Designing a nanobody against V-type ATP synthase subunit E

Our target is subunit E of the V-type ATP synthase from Angelakisella massiliensis. The site we are looking at combines a strand available for backbone pairing with neighboring helices and loops, which present both charged and hydrophobic side chains.

The target sequence: MNDINAILRKIDEDAKESAAAILKAGEENRDKILADYRAQAEKERQAILDSAKAQCEAMALRAASQAGIEERNKKLQTRRAAIDAAFAGAMKKLCGLSDEQKVALFTHLAVENITGDAELILNPADRASIGTALVAAIEKKLAAQSGRSPLAGAAVAVVEKTLGVRGAGPHVTLSKETGSFAGGFRLREGNVETNCTFEVLVSGAKEELEPEVSRILFENA

The starting nanobody: QVQLVESGGGSVQAGGSLRLSCAASGNISKFYTMGWFRQGPGKEREGVASINTGGDYIYYTDSVKGRFTISQDNAKNTIYLQMNSLKPEDTAMYFCAGKVPVRGSGGILVYKEYWGRGTQVTVSS

Predicted starting complex, target first:
């Protein structure tokens, strides 16, 4: 009787340990895959922006070599249009990222920029396709940073809901509101919105180039 | 925490004038750009006017050019909107907004956008 019960307890304990090991290995593989997607998306994003920047710099140099003619204003308008077209192309490539790449990239950006409880605002298409998965990924990453256990997250969430107690650190909810931006997201924290849209990423790179372009053109006049 | 506080709204007859003020309070770094937005009944929010920190770039939407003037007092971190020759179409909730560029790790640029609660402007015919 006692020897049989000890054997049964050992079998049960071994089964529990095996299940936990399998779950942990699965979670580690998922996290590695997501990190790889994030790294790839970041490299592609940076390469797209660098290519657009290099294209604009080359246009600026060509325009500067042709400066000193009465048609400077016409060339400035043409260059502005070409710069806009190059960054529109960069925008299109960014919007072509896969859902997995978007979730990894947006999770990274959100965690890096969130400072309190926030509403996540996506465009209509991304909200439908990745909204729930993205919030779950952000919440998991935030839980890890605040010392909350990812494996106990469901149990902690039940306790928090039942007792009206919140876990440490900021939390994200998916807004019913959508935005009209082409990609990326906004985080609303009261009267402050963090704009992480692709439009901002492209606009920032474009602003770095415009003073350089103007300086080159006027230096040759 | 940074807050934007609008004042100067109210009711006025068509052809009248109002001056809106927006003061930034709290522990503030200088905004890169500040401006005014408005939202009329049943309409989407639209930009009205903006001014950069240096004051050398000013934007107005076409419907207000020549009638509205944006200005700033950088010492008080305040912007103003002088609204002249007001029309009933200018009736809206007017919001002050400010943008601060922030770079995270890896050099990715995002904007922190601060919004006021708004001040009502009503222009009667």
């Amino acid at each position: 009787m006692n020897d049989i019960n000890a054997i049964l307890r050992k079998i049960d304990e071994d089964a529990k340990e095996s299940a936990a090991a399998i779950l942990k290995a699965g979670e580690e593989n998922r996290d590695k895959i997501l990190a790889d997607y994030r790294a790839q998306a970041e490299k592609e994003r940076q390469a797209i922006l660098d290519s657009a920047k290099a294209q604009c710099e080359a246009m600026a140099l060509r325009a500067a070599s042709q400066a000193g003619i009465e048609e400077r204003n016409k060339k400035l308008q043409t260059r502005r249009a070409a710069i806009d077209a190059a960054f529109a192309g960069a925008m299109k490539k960014l919007c072509g990222l896969s859902d997995e790449q978007k979730v990894a990239l947006f999770t990274h950006l959100a965690v890096e920029n969130i400072t309190g409880d926030a509403e996540l605002i996506l465009n209509p298409a991304d909200r439908a396709s990745i909204g729930t998965a993205l919030v779950a990924a952000i919440e998991k990453k935030l839980a890890a940073q605040s010392g909350r256990s990812p494996l106990a997250g469901a149990a902690v969430a039940v306790v928090e809901k039942t007792l009206g107690v919140r876990g440490a650190g900021p939390h994200v909810t998916l807004s019913k509101e959508t935005g009209s931006f082409a990609g990326g997201f906004r985080l609303r924290e009261g009267n402050v919105e963090t704009n992480c849209t692709f439009e901002v990423l492209v606009s920032g790179a474009k602003e770095e180039l415009e003073p350089e372009v103007s300086r080159i053109l006027f230096e040759n006049a | 925490q940074v807050q934007l506080v609008e004042s100067g709204g109210g009711s006025v007859q068509a052809g009248g004038s109002l001056r809106l003020s927006c003061a930034a309070s709290g522990n503030i770094s200088k905004f890169y750009t500040m401006g005014w937005f408005r939202q009329g009944p049943g309409k989407e929010r639209e930009g009205v006017a903006s001014i950069n920190t240096g004051g050398d770039y000013i934007y107005y939407t076409d419907s207000v050019k020549g009638r509205f003037t944006i200005s700033q007092d950088n010492a008080k971190n305040t912007i103003y909107l002088q609204m002249n020759s007001l029309k009933p179409e200018d009736t809206a909730m007017y919001f002050c907004a400010g943008k601060v560029p922030v770079r995270g790790s890896g050099g990715i640029l995002v904007y922190k956008e601060y919004w006021g609660r708004g001040t009502q402007v009503t222009v009667s015919s």

Every structure and every verdict on binding here comes from computation, with no experiment behind it. Residues are numbered sequentially along each chain, without an antibody numbering scheme.

At the start, the binder's third complementarity-determining region, CDR3, makes most of the contacts. Its Y111 and E113, followed by framework residue W115, pair backbone to backbone with the target's N195, E193 and N191. Earlier in the loop, binder R103 forms a salt bridge with target E208, and binder S105 hydrogen bonds to target E112. Each design makes substitutions in the running best, which for now is this starting nanobody.

1. We begin with E113->T in CDR3, and the design ranks lower. The glutamate forms a salt bridge with target R186 and both hydrogen bonds to and rests against target N195. Threonine keeps only the backbone pairing with target E193. Removing a negative charge beside E193 might seem attractive, but the lost side-chain interactions probably matter more, even with new contacts appearing at target L217 and F218.

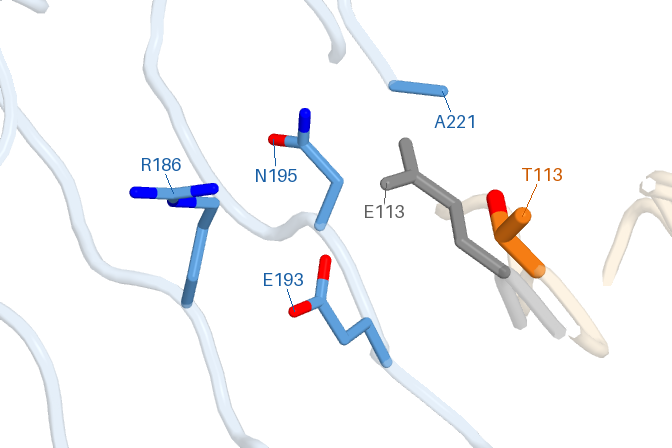
E113->T beside target R186, E193, N195 and A221, with the old side chain in gray, the new one in orange and target residues in blue. Here and below, any dashes link polar atoms that lie close in one sampled model; the text goes by what most predictions agree on, which may be fewer bonds.

2. Next come G104->E, Y111->T and Y114->E, all in CDR3. This design ranks far lower. Beforehand, G104 grazes target E112, the Y111 side chain engages target V200 and E207, and Y114 lies against target V192. Afterward, the model cannot place the binder reliably, so we have no new contacts to read. Adding acids near an acidic surface while removing aromatic packing is a plausible cause, but we cannot single out a substitution.

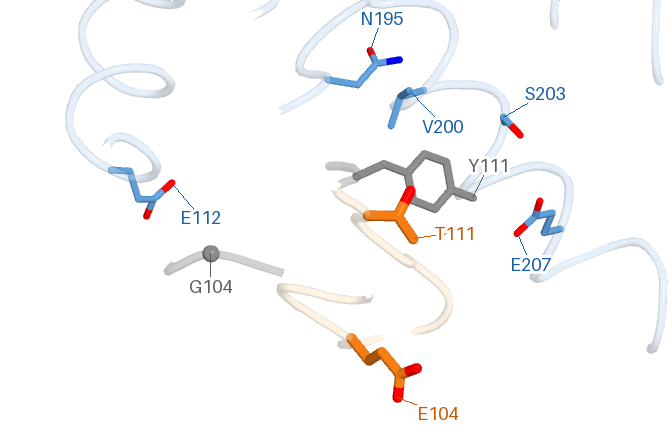
Y111->T and G104->E laid onto the earlier pose, near target E112, N195, V200 and E207.

3. With I108->R in CDR3, the design ranks lower. Isoleucine nestles against target R45 and L109. Arginine keeps the L109 contact and adds a salt bridge to target E112, but the binder shifts. Its S105 loses its hydrogen bonds to that same glutamate, and its K112 loses one to the backbone of target N113. The new salt bridge apparently fails to repay those losses.

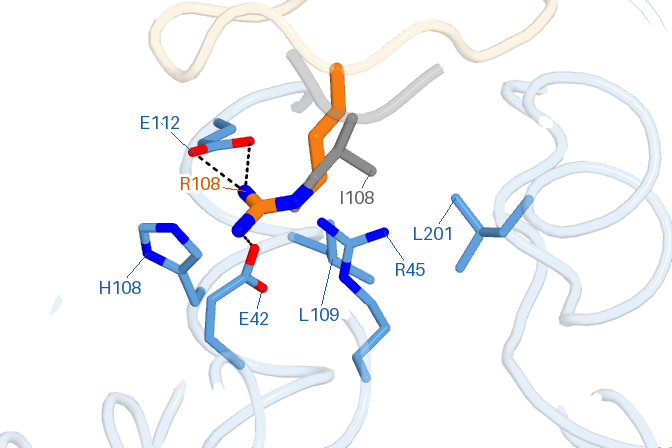
I108->R among target R45, H108, L109 and E112.

4. Combining I108->W, V110->L and E113->Y in CDR3 gives a design that ranks lower. In a shifted pose, position 108 trades target L109 for L49, and position 110 moves from target C196 to L201. Tyrosine at 113 preserves the backbone pairing but gives up target R186 and N195. That echoes the threonine result, although any of these substitutions could contribute.

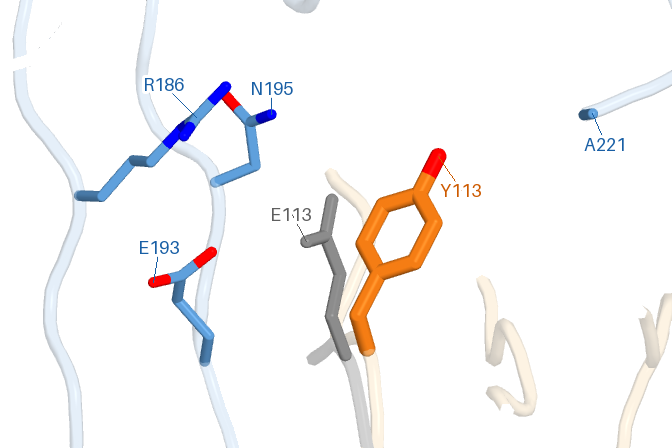
E113->Y with target R186, E193, N195 and A221.

5. Now we move to CDR1 for Y32->K, and the ranking stays about level. The tyrosine has no lasting partner, whereas lysine forms a salt bridge with target E207, and packing appears elsewhere on target L217 and F218. Why no benefit? Perhaps pairing these charges only offsets the cost of taking them out of water. The starting nanobody remains the running best.

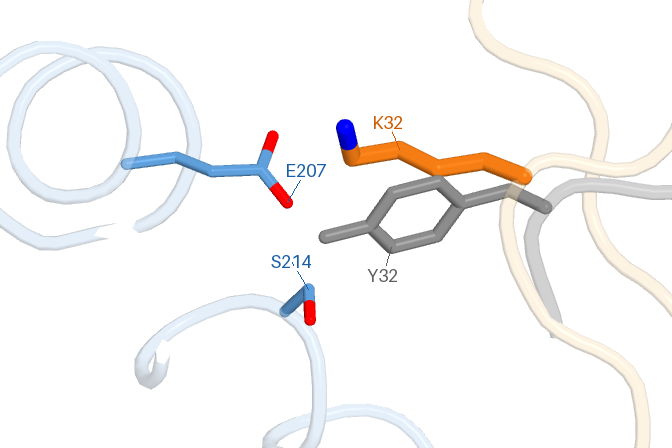
Y32->K with target E207 and S214.

6. Back in CDR3, G106->S ranks higher and becomes the running best. Glycine makes no consistent contact here. Serine sits against target H108 and hydrogen bonds to target E112 through both backbone and side chain, joining its neighbor S105. A small hydroxyl group seems well suited to this carboxylate. Binder F37 and S50 also gain packing on target F218.

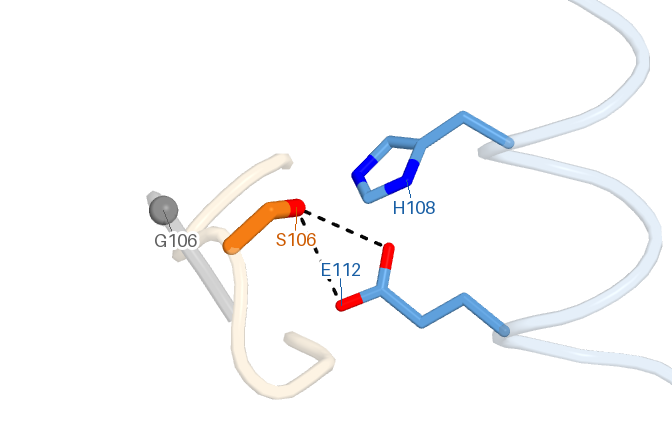
G106->S next to target H108 and E112.

7. Carrying S106 forward, we come to K99->L at the base of CDR3, which ranks about the same. Lysine only brushes target L217 and F218, while leucine settles against target A221. Binder Y57, Y59 and E113 gain packing too, but the binder's R103 loses its salt bridge to target E208, and its Y111 loses the hydrogen bond to target E207. Gains and losses may cancel, and the running best keeps its lysine.

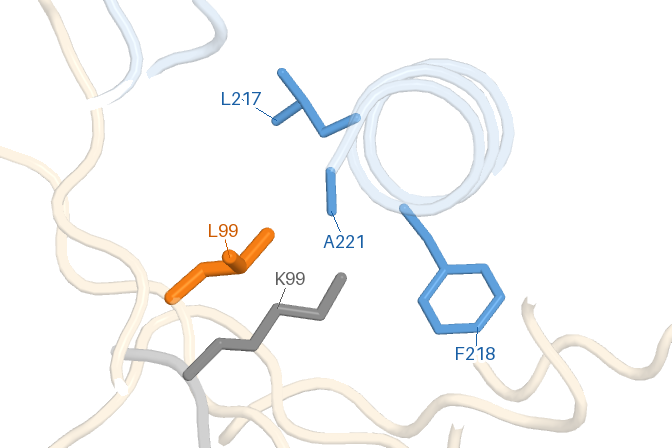
K99->L near target L217, F218 and A221.

8. Here N52->I and D56->G in CDR2 arrive with Y111->Q in CDR3, and the design ranks higher. Neither CDR2 position holds a steady contact before or after. Glutamine keeps the backbone pairing with target N195 and the packing on V200, but drops the tyrosine's contacts with target E207 and L217. Some packing on target R215 and F218 goes as well. The contacts do not explain this improvement, and all three substitutions pass together into the running best.

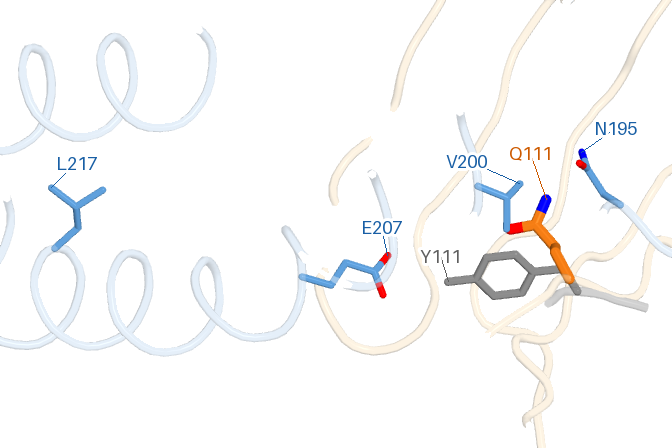
Y111->Q among target N195, V200, E207 and L217.

9. The CDR3 substitution V110->I leaves the ranking essentially unchanged. Valine rests on target C196, and isoleucine does likewise while also reaching target N113. The site seems to accept either branched hydrophobic side chain without rewarding the extra carbon. We continue with valine.

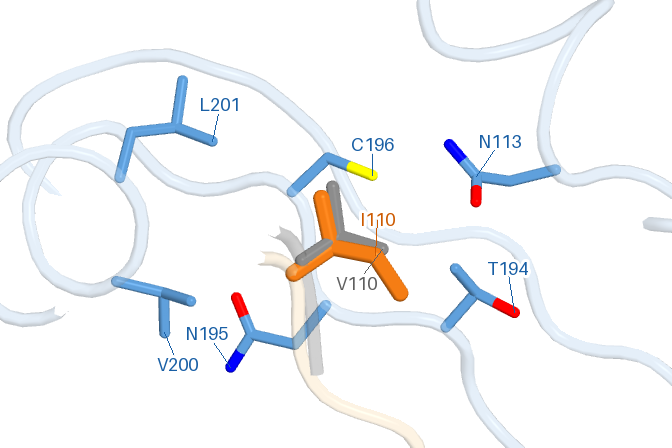
V110->I with target N113, T194, C196 and L201.

10. At the same position, V110->H ranks lower. Histidine retains the contact with target C196, and it both touches and hydrogen bonds to target N113. Binder S106 gains contact with target H108, but binder S105 loses its backbone hydrogen bond to target E112. A bulkier, polar ring may disturb the loop, so added contacts need not mean a better design.

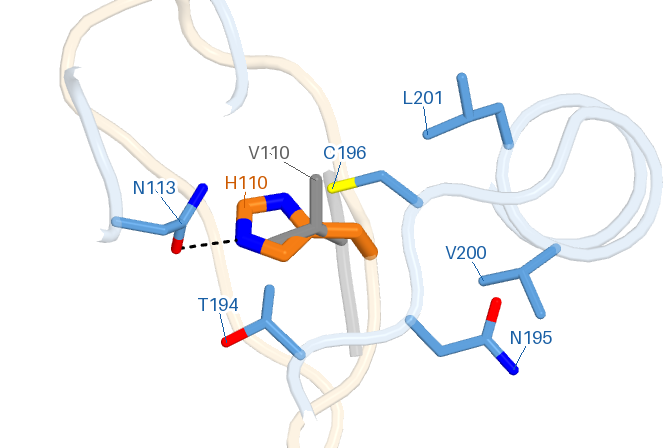
V110->H with target N113, T194, C196 and L201.

11. Taken together, R103->N, L109->I and V110->M in CDR3 rank far lower. Asparagine forfeits the arginine's salt bridge with target E208. Isoleucine still meets target G204, and methionine keeps target C196 while adding N113. However, the binder moves, and its S106 loses its hydrogen bonds to target E112. Once more, a drop accompanies damage around that glutamate, though we cannot say which substitution causes it.

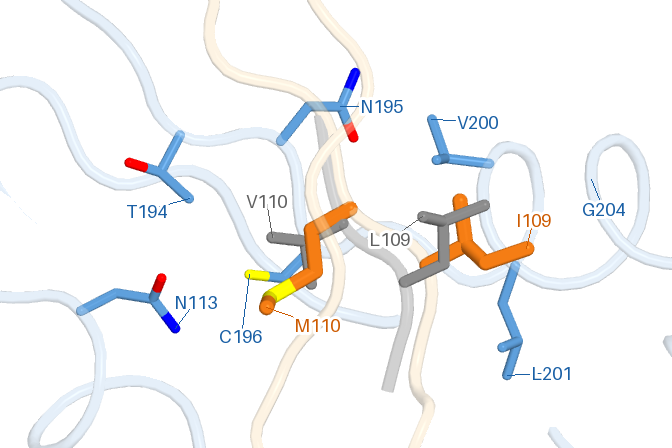
V110->M and L109->I near target N113, C196, V200 and G204.

12. K99->L returns, now in a binder carrying I52, G56 and Q111, and it ranks higher. The lysine has no stable contact, while leucine lies against target F218 and A221. As the pose adjusts, binder framework residue F37 joins it on both, and binder I52 reaches target S214. This hydrophobic cluster appears to outweigh losing the R103 salt bridge to target E208 and the Q111 contact with target V200. Leucine enters the running best. Notice that the same substitution is neutral in design 7, so its value depends on the surrounding sequence.

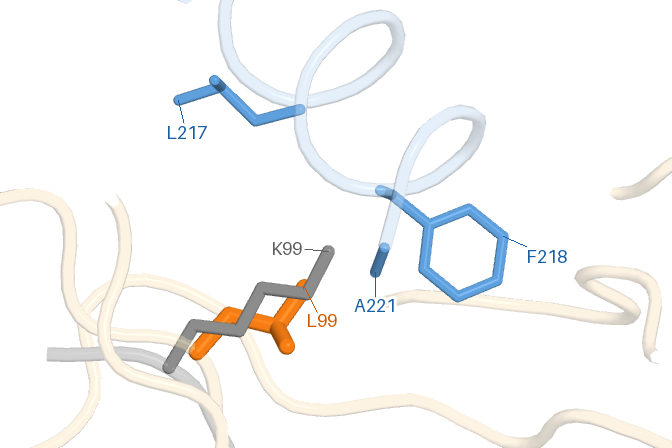
K99->L with target L217, F218 and A221, the old binder laid onto the new pose.

13. With I52->T in CDR2, plus G107->P and Y114->P in CDR3, the design ranks far lower. In the running best, I52 touches target S214, Y114 covers target V192, and G107 has no regular partner. The variant yields no trustworthy pose. Proline restricts the backbone and lacks an amide hydrogen, so it could distort the loop or the paired strand, but these substitutions are not tested separately.

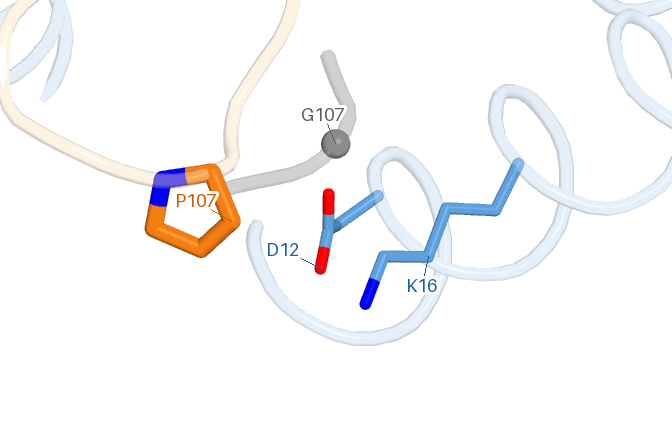
G107->P laid onto the earlier pose, with target D12 and K16.

14. In CDR2, Y57->W ranks about level with the running best. Either aromatic ring leans on target P211, and the larger one finds no additional partner. Tyrosine seems sufficient, and it stays.

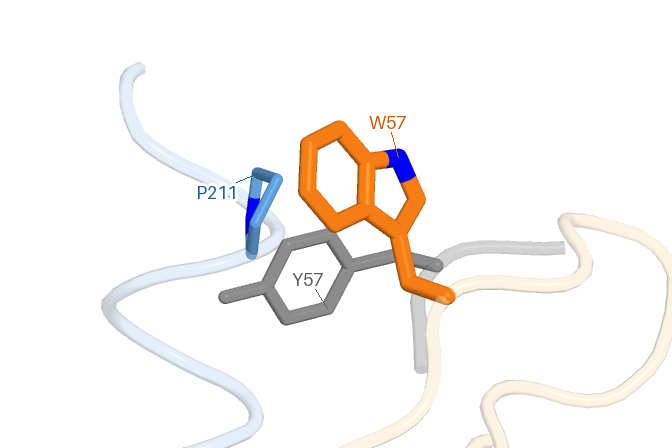
Y57->W beside target P211.

The overall best is therefore design 12, carrying N52->I, D56->G, K99->L, G106->S and Y111->Q. It ranks far higher than the start, and its interface is predicted with confidence.

Its sequence: QVQLVESGGGSVQAGGSLRLSCAASGNISKFYTMGWFRQGPGKEREGVASIITGGGYIYYTDSVKGRFTISQDNAKNTIYLQMNSLKPEDTAMYFCAGLVPVRGSSGILVQKEYWGRGTQVTVSS

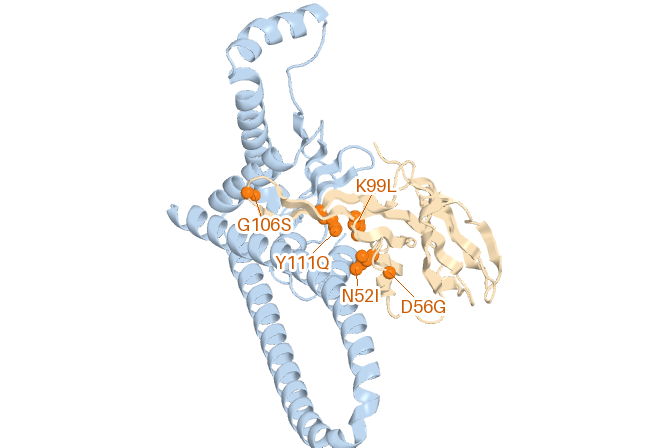
The whole final complex, with the target in pale blue, the binder in pale orange and side chains that differ from the start as orange spheres.

So what does this target want from a binder? The predictions favor backbone pairing from binder positions 111, 113 and 115 to target N195, E193 and N191, with glutamate at 113 to reach target R186. They favor small hydrogen-bonding side chains, the serines at 105 and 106, around target E112. Between these anchors they favor isoleucine at 108 against target L109, and valine or isoleucine at 110 against target C196. Near the target's C terminus, they favor a hydrophobic patch of binder L99 and F37 on target F218 and A221, given a suitable surrounding sequence, while tyrosine or tryptophan at 57 serves for target P211.

The predictions argue against giving up the binder's glutamate at 113, or placing arginine at 108 or histidine at 110. Acids at 104 and 114 and prolines at 107 and 114 also look risky, though we see them only in combinations. Above all, they favor keeping the hydrogen bonds around target E112 over gaining a new contact at their expense.